The surface of Cas2 that this nanobody covers consists of one face of a helix, the loop that follows it, and a neighbouring patch of β-strands. The target is the CRISPR-associated endoribonuclease Cas2 from Cytophagales. Every structure here is a computed model of the complex, and every binding outcome is a prediction rather than a measurement.

Target sequence: MPYFIAVYDVNQKRVGKMLKLFRRYLTWIQNSVFEGELTEAQYQRLRHEANMLMEEGDGVVIYRMREERYHERHVLGVDKGKPQRFL

Starting nanobody: QVQLVESGGGLVQAGGSLRLSCAASGSSSIFDFMGWYRQAPGKQREVVATSDEDGIPYYADSVKGRFTISRDNDKNTVDLQMNNLKPEDTADYYCRAIRQISPLRNSIYWGQGTQVTVSS

Here is the predicted structure of the unmutated complex.
């Protein structure tokens, strides 16, 4: 199942809505950074919903990794995501 | 500069069909998203349908099964086929396009709109 890391930079007026959107799909890491697994359908839905919220100057970047087991996670701060031990 | 021009609006009876078309000029690059929004008098603008660069669509629940979005990246167009139209579909319809200019910055473009009136 593909693993995703998402980052957004949006106007303060829209930060709350964008945060609520991403929390429905991904795990909140810090600030405007999220990660987790998505099905293809969930990924497409998130992409479209994020696009619908954006206004001029806003941005969203979503990194897609083909397999989560090749993902290494190094946390240097507060970890709000799931533990990254895949045994 | 990028301009979006809508066409295909008009007056139609309930149960009828219309095809809206939006052509983008001033750019040879494809857009990351193109879509259709509408605004009825006294209401907020709402999404109708959007398409990503690969043609994967998203539809508002109120139009699923009745409307079909399609795009042609070679012509830089996005069309909305509207079937089984209802009076509540009456609105100004706007084309919207998004192009990513850097990883965390997008340019957003709007057309001037085309009026759709559905009479009972």
């Amino acid at each position: 199942m593909p693993y995703f890391i998402a980052v957004y930079d949006v106007n303060q007026k829209r930060v709350g809505k964008m945060l609520k959107l991403f929390r429905r799909y991904l795990t909140w890491i810090q600030n405007s950074v999220f990660e987790g697994e998505l099905t293809e359908a969930q990924y497409q839905r998130l992409r479209h919903e994020a696009n619908m919220l954006m206004e001029e100057g806003d941005g969203v970047v979503i990194y897609r990794m083909r397999e989560e087991r090749y993902h290494e996670r190094h946390v240097l701060g507060v970890d709000k995501g799931k533990p990254q031990r895949f045994l | 500069q990028v301009q979006l021009v809508e066409s295909g609006g008009g007056l139609v009876q309930a149960g009828g069909s219309l095809r809206l078309s939006c052509a983008a000029s001033g750019s040879s690059s494809i857009f990351d998203f193109m879509g259709w929004y509408r605004q009825a008098p006294g209401k907020q603008r709402e999404v109708v349908a959007t398409s990503d660069e690969d043609g994967i669509p998203y539809y508002a629940d109120s139009v699923k099964g009745r409307f079909t979005i399609s795009r042609d990246n070679d012509k830089n167009t996005v069309d909305l086929q509207m079937n089984n139209l209802k009076p509540e579909d009456t609105a100004d319809y706007y084309c919207r396009a998004i192009r990513q200019i850097s990883p965390l910055r997008n340019s957003i473009y709007w057309g001037q709109g085309t009026q759709v009136t559905v009479s009972s």

Numbering is sequential along each chain and follows no antibody scheme. At the start, the binder's CDR1 and CDR2 face the target helix around Arg47, His48, Asn51 and Met52. CDR3 runs along the target's loop and extends Leu104 to the strands. Each candidate is made from, and compared with, the best design so far, called the parent.

Y58W, in CDR2, leaves computed binding about level. Tryptophan rests against the target's His48 and Met52 just as tyrosine does, so either aromatic ring appears to cover this part of the helix. The parent keeps Tyr58.

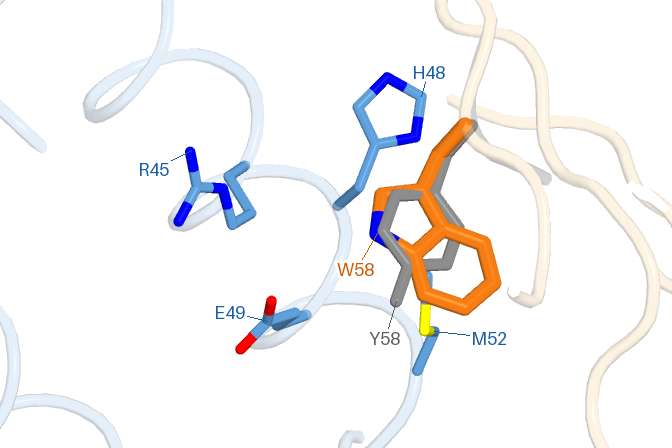
Y58W beside target Arg45, His48, Glu49 and Met52, with the old side chain gray, the new one orange and target residues blue. In every panel, a dashed line is a polar contact in that particular model; a bond that most other predictions lack is treated as absent in the text.

With Q100R, in CDR3, the modelled interface improves. Glutamine and arginine both only graze the target's Val60 and Val61, and binder Ile108 loses its contact with target Met54, so the contacts do not explain the gain. Arg100 is carried forward.

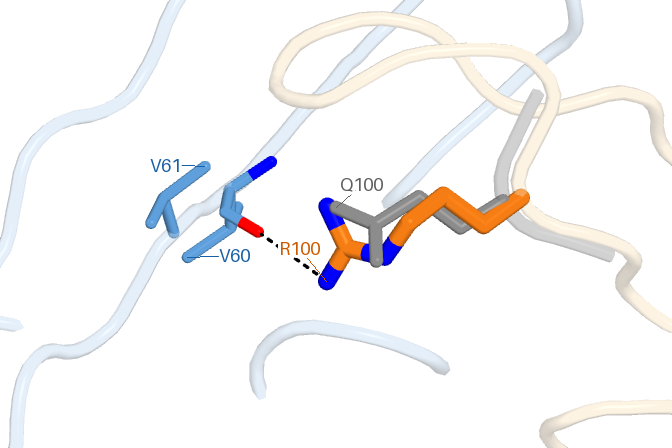
Q100R near target Val60 and Val61.

N106S, further along CDR3, is expected to enhance affinity. Serine keeps the backbone-to-backbone hydrogen bonds with the target's Gly57 and Asp58, while giving up asparagine's contact with Met54 and its side-chain bond to the Asp58 backbone. Binder Leu104 now also reaches target Gly59. A smaller residue may let the loop settle more comfortably against the strand. This candidate becomes the parent.

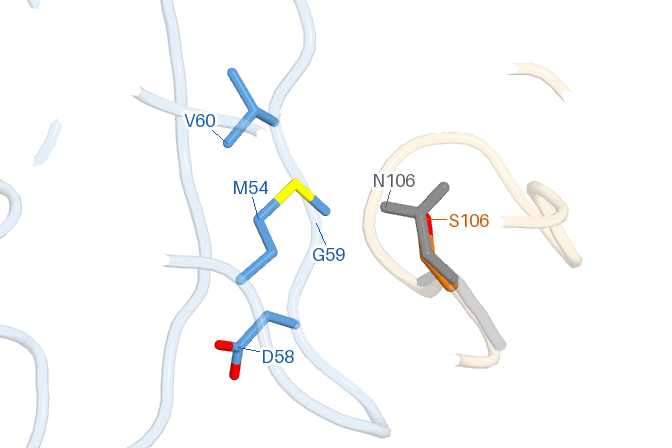
N106S with target Met54, Asp58, Gly59 and Val60.

For S106Y, the predicted effect is strongly negative. Tyrosine retains the backbone pairing, leans on the target's Met54 and Gly59, and hydrogen-bonds to the Val60 backbone, but binder Leu104 loses touch with target Tyr8. The ring probably wins its local contacts at the cost of displacing the rest of the loop. Ser106 stays.

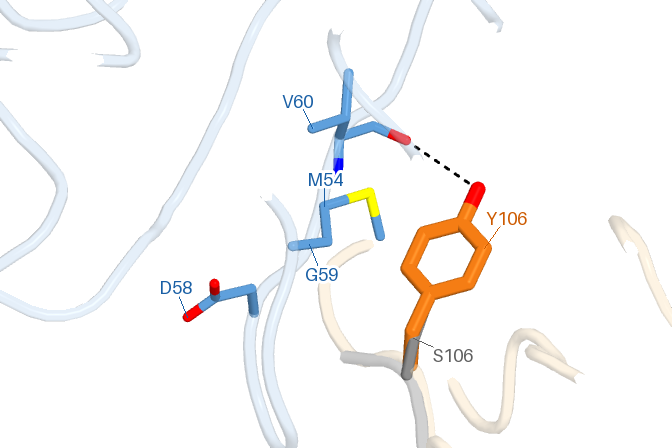
S106Y with target Met54, Asp58, Gly59 and Val60.

S106G sends computed binding sharply down. Where serine pairs with the backbone of target Gly57 and Asp58, the glycine candidate cannot be placed reliably, so its contacts are unknown. Glycine's extra flexibility may make the pairing conformation harder to hold, and the mutation is dropped.

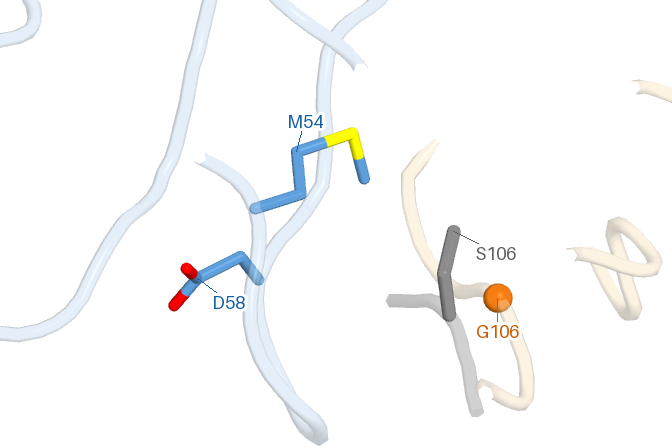
S106G near target Met54 and Asp58.

In CDR1, F33L makes the modelled interface deteriorate badly. Phenylalanine spans the target's Arg47, His48 and Asn51, whereas leucine reaches only Asn51. Binder Val47 picks up a contact with target His48, but binder Thr50 and Ile56 lose their hydrogen bonds to that histidine, and binder Glu53 loses its salt bridge to Arg47. The broad, flat ring seems to set up the fit of CDR2 against the helix, and the parent retains it.

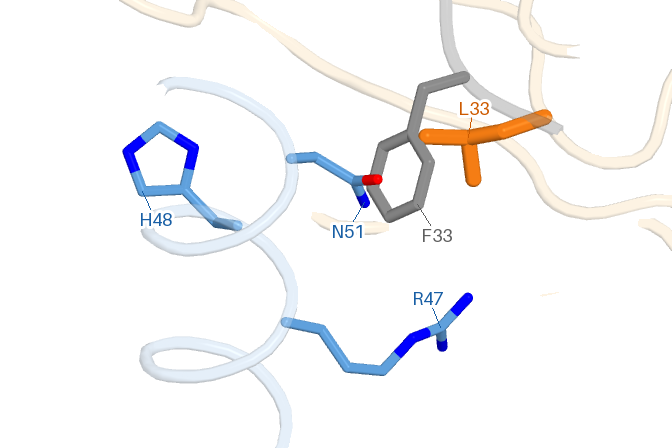
F33L facing target Arg47, His48 and Asn51.

The CDR3 mutation S107R is predicted to be neutral. Serine's hydrogen bond to target Glu56 gives way to a salt bridge and side-chain packing with the same residue. The charge pair may only just repay the cost of ordering and desolvating a long side chain. Ser107 remains.

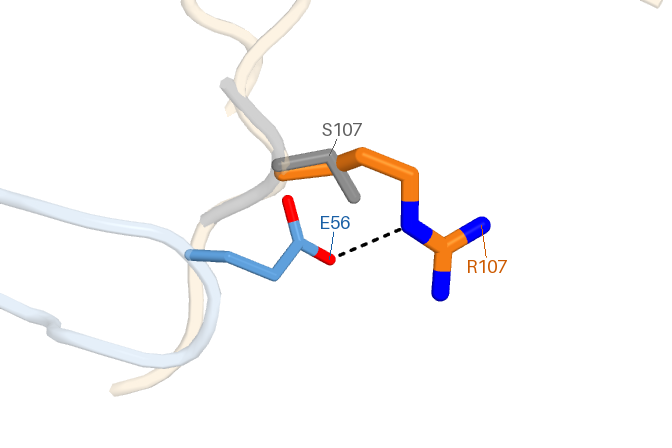
S107R beside target Glu56.

R96Y, at the base of CDR3, is expected to reduce affinity greatly. Arginine hydrogen-bonds to the backbone of the target's Asn51 and Met54, where the helix ends, while the tyrosine candidate yields no trustworthy binding arrangement. Exposed carbonyls at a helix end suit a positively charged hydrogen-bond donor, a role that tyrosine probably cannot fill. Arg96 is kept.

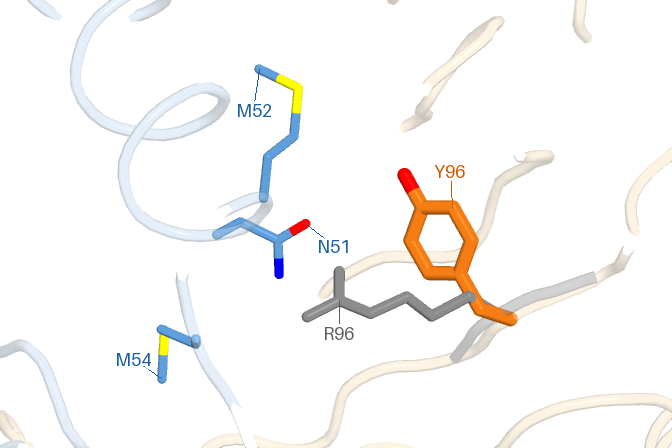
R96Y laid onto the parent's pose, with target Asn51, Met52 and Met54.

Computed binding for S107Y goes down. Tyrosine lies against target Glu56 without the hydrogen bond that serine makes, and added packing between binder Asp52 and target Arg47 does not make up the difference. Since serine and arginine fare alike here, a polar interaction with the glutamate appears to matter more than simple contact. The parent is unchanged.

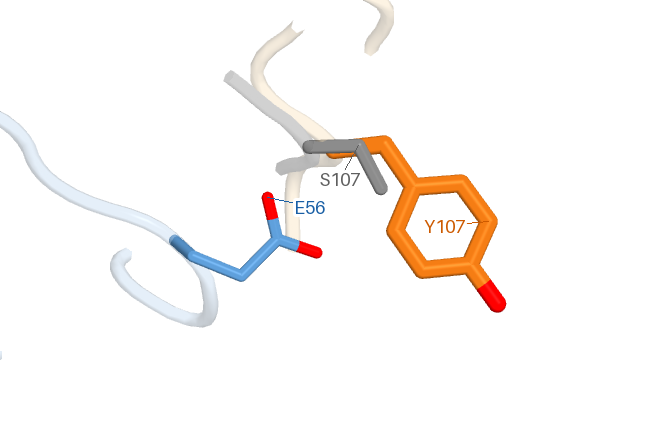
S107Y beside target Glu56.

I98T, in CDR3, has a positive predicted effect. Isoleucine presses a nonpolar side chain against the target's Asn51, whereas threonine forms a hydrogen bond with it. Threonine keeps the β-branched shape and offers the amide a polar partner, which plausibly accounts for the gain even though binder Leu104 loses its contact with target Gly59. Thr98 joins Arg100 and Ser106 in the parent.

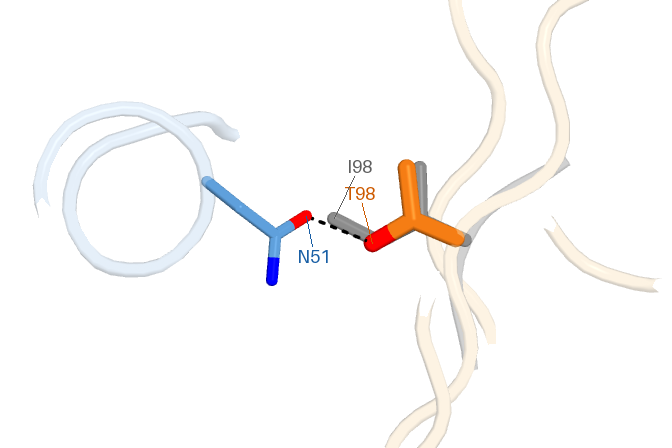
I98T facing target Asn51.

With R105K, computed binding holds steady. Both CDR3 side chains sit against target Gly57, suggesting that this contact needs nothing specific to arginine's guanidinium group. Arg105 stays in place.

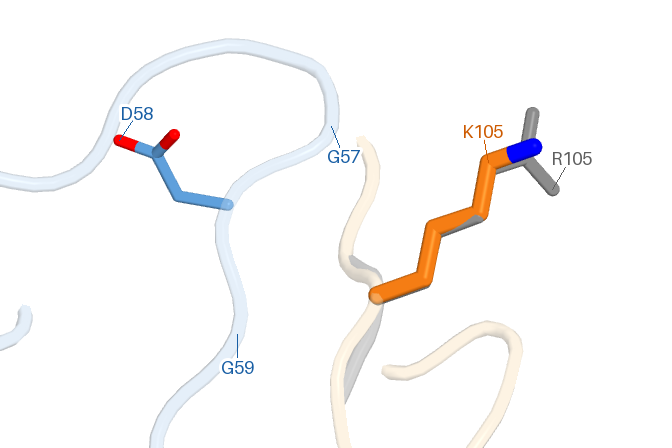
R105K alongside target Gly57, Asp58 and Gly59.

Under R100Y, the modelled interface deteriorates. In the current parent, Arg100 hydrogen-bonds to the backbone of target Val60, while tyrosine merely brushes Met54. Binder Ser106 gains a bond to the target's Asp58 backbone, but this apparently does not replace what a long, flexible donor provides at the strand. The parent keeps arginine.

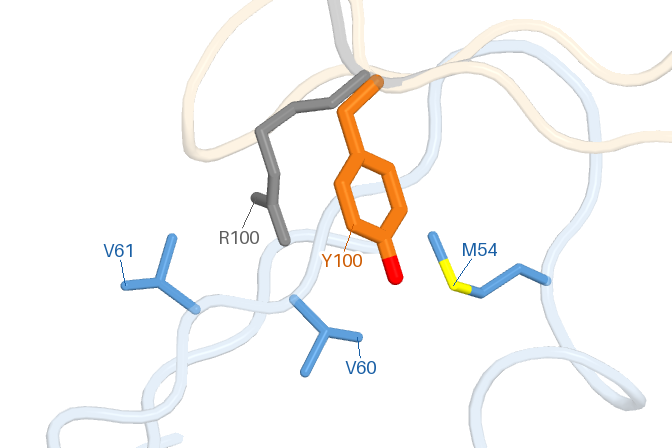
R100Y near target Met54, Val60 and Val61.

Back in CDR2, Y58D is expected to reduce affinity. Aspartate still touches the target's His48 but no longer reaches Met52. Together with the tolerance for tryptophan, this suggests that the methionine wants a broad, largely nonpolar cover that a short, charged side chain cannot give. Tyr58 is retained.

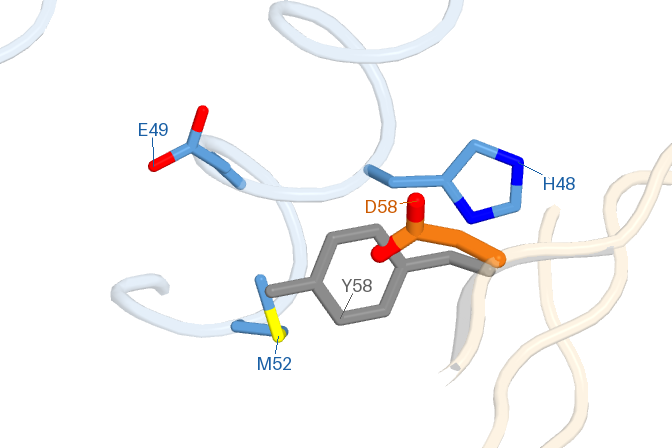
Y58D beside target His48, Glu49 and Met52.

S106L brings a large fall in computed binding. Leucine preserves the backbone pairing with target Gly57 and Asp58 and adds contact with Met54, while binder Arg96 gains a hydrogen bond to target Asn51. Binder Leu104, however, trades the target's Val7 and Tyr8 for Gly59. As with tyrosine, bulk at position 106 seems to pull Leu104 partly out of its seat, and the mutation is not kept.

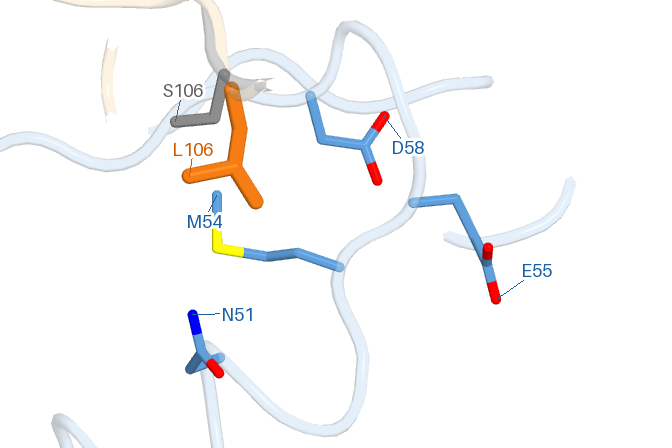
S106L with target Asn51, Met54, Glu55 and Asp58.

E53Y, in CDR2, makes no appreciable difference to predicted affinity. The glutamate's salt bridge with target Arg47 disappears, and tyrosine finds no lasting contact in its place. That bridge may contribute little, perhaps because binder Asp52 pairs with the same arginine. Glu53 stays.

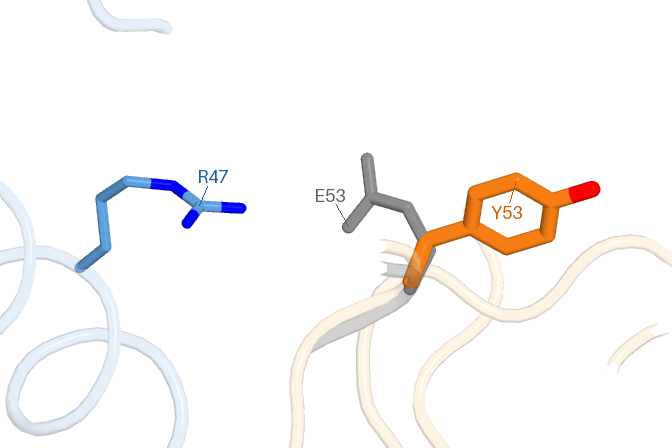
E53Y near target Arg47.

Next door, D52S has a neutral predicted effect. Aspartate's salt bridge with target Arg47 is replaced by only glancing contact with Gln44, Arg47 and His48. This bridge too looks dispensable, at least while the binder still has Glu53. The parent keeps Asp52.

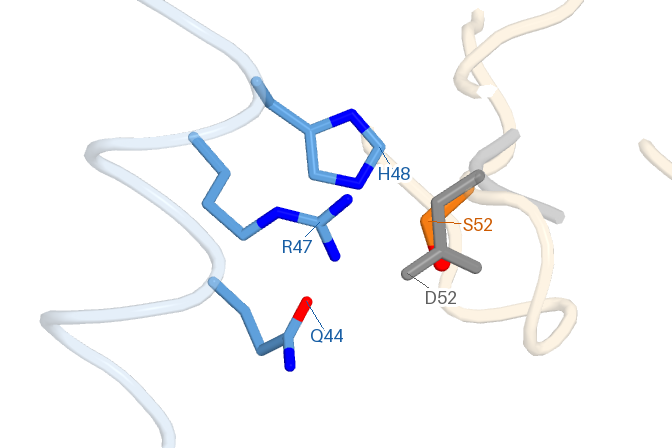
D52S with target Gln44, Arg47 and His48.

E53D leaves computed binding essentially where it is. Aspartate preserves the negative charge, but the shorter side chain holds neither the bridge to target Arg47 nor any other persistent contact. This supports the inference that position 53 carries little of the interface, and the parent does not change.

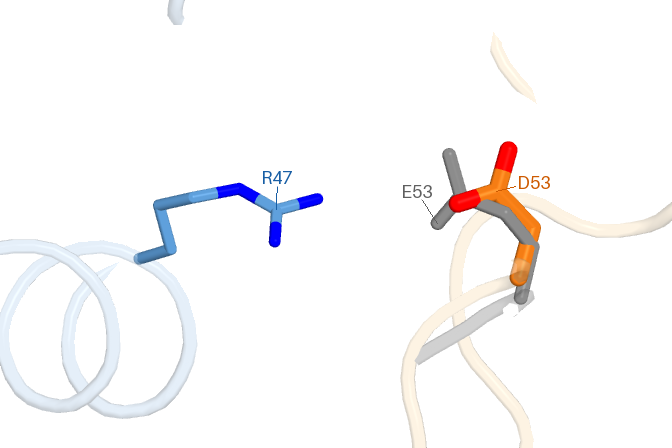
E53D near target Arg47.

When S106Y is made again, now in the parent carrying Thr98, the modelled interface deteriorates. Tyrosine keeps serine's backbone pairing and adds contacts with the target's Met54 and Gly59, while binder Leu104 this time loses target Val7. The setback is smaller than before, but it points to the same crowding of the loop. Ser106 is retained.

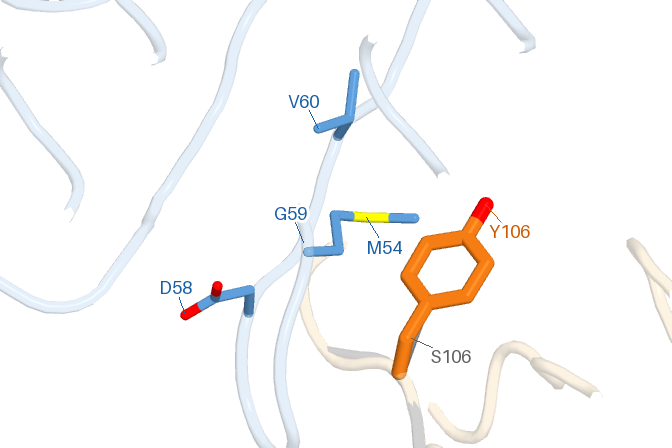
S106Y in the Thr98 parent, with target Met54, Asp58, Gly59 and Val60.

The best design overall combines I98T, Q100R and N106S, all in CDR3. Its computed binding is far better than that of the starting nanobody, and its interface is modelled with confidence.

Final nanobody: QVQLVESGGGLVQAGGSLRLSCAASGSSSIFDFMGWYRQAPGKQREVVATSDEDGIPYYADSVKGRFTISRDNDKNTVDLQMNNLKPEDTADYYCRATRRISPLRSSIYWGQGTQVTVSS

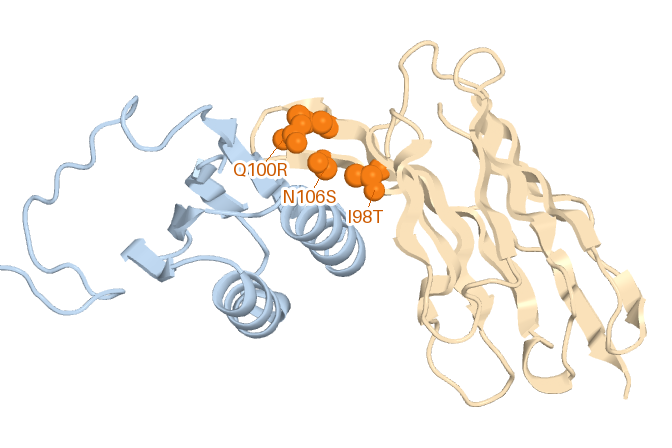
The whole final complex, with the target pale blue, the binder pale orange and the side chains changed by I98T, Q100R and N106S as orange spheres.

Along the target helix, the predictions favor aromatic cover backed by well-placed polar groups. Binder Phe33 spans target Arg47, His48 and Asn51, and either tyrosine or tryptophan at binder position 58 covers His48 and Met52. Toward the end of the helix, the favored binder residues are Arg96, which bonds to the target backbone, and Thr98, which gives target Asn51 a polar partner.

Along the target's loop and strands, the predictions favor a closely fitted CDR3. Serine does best of the residues tried at binder position 106, where the backbone pairs with target Gly57 and Asp58. Binder Arg100 reaches the target's Val60 backbone, and serine or arginine at 107 engages target Glu56. Binder Leu104 is never mutated, so its importance is inferred, but each candidate that loosens it from target Val7 or Tyr8 fares worse.

The changes to avoid are bulky residues or glycine at binder position 106, leucine at 33, aspartate at 58, and tyrosine at 96, 100 or 107. Position 105 accepts lysine, and the salt bridges from 52 and 53 can each be given up singly, although removing both acids is untested. On this surface, the models favor side chains that match the local polarity and leave their neighbours seated over those that simply add contacts.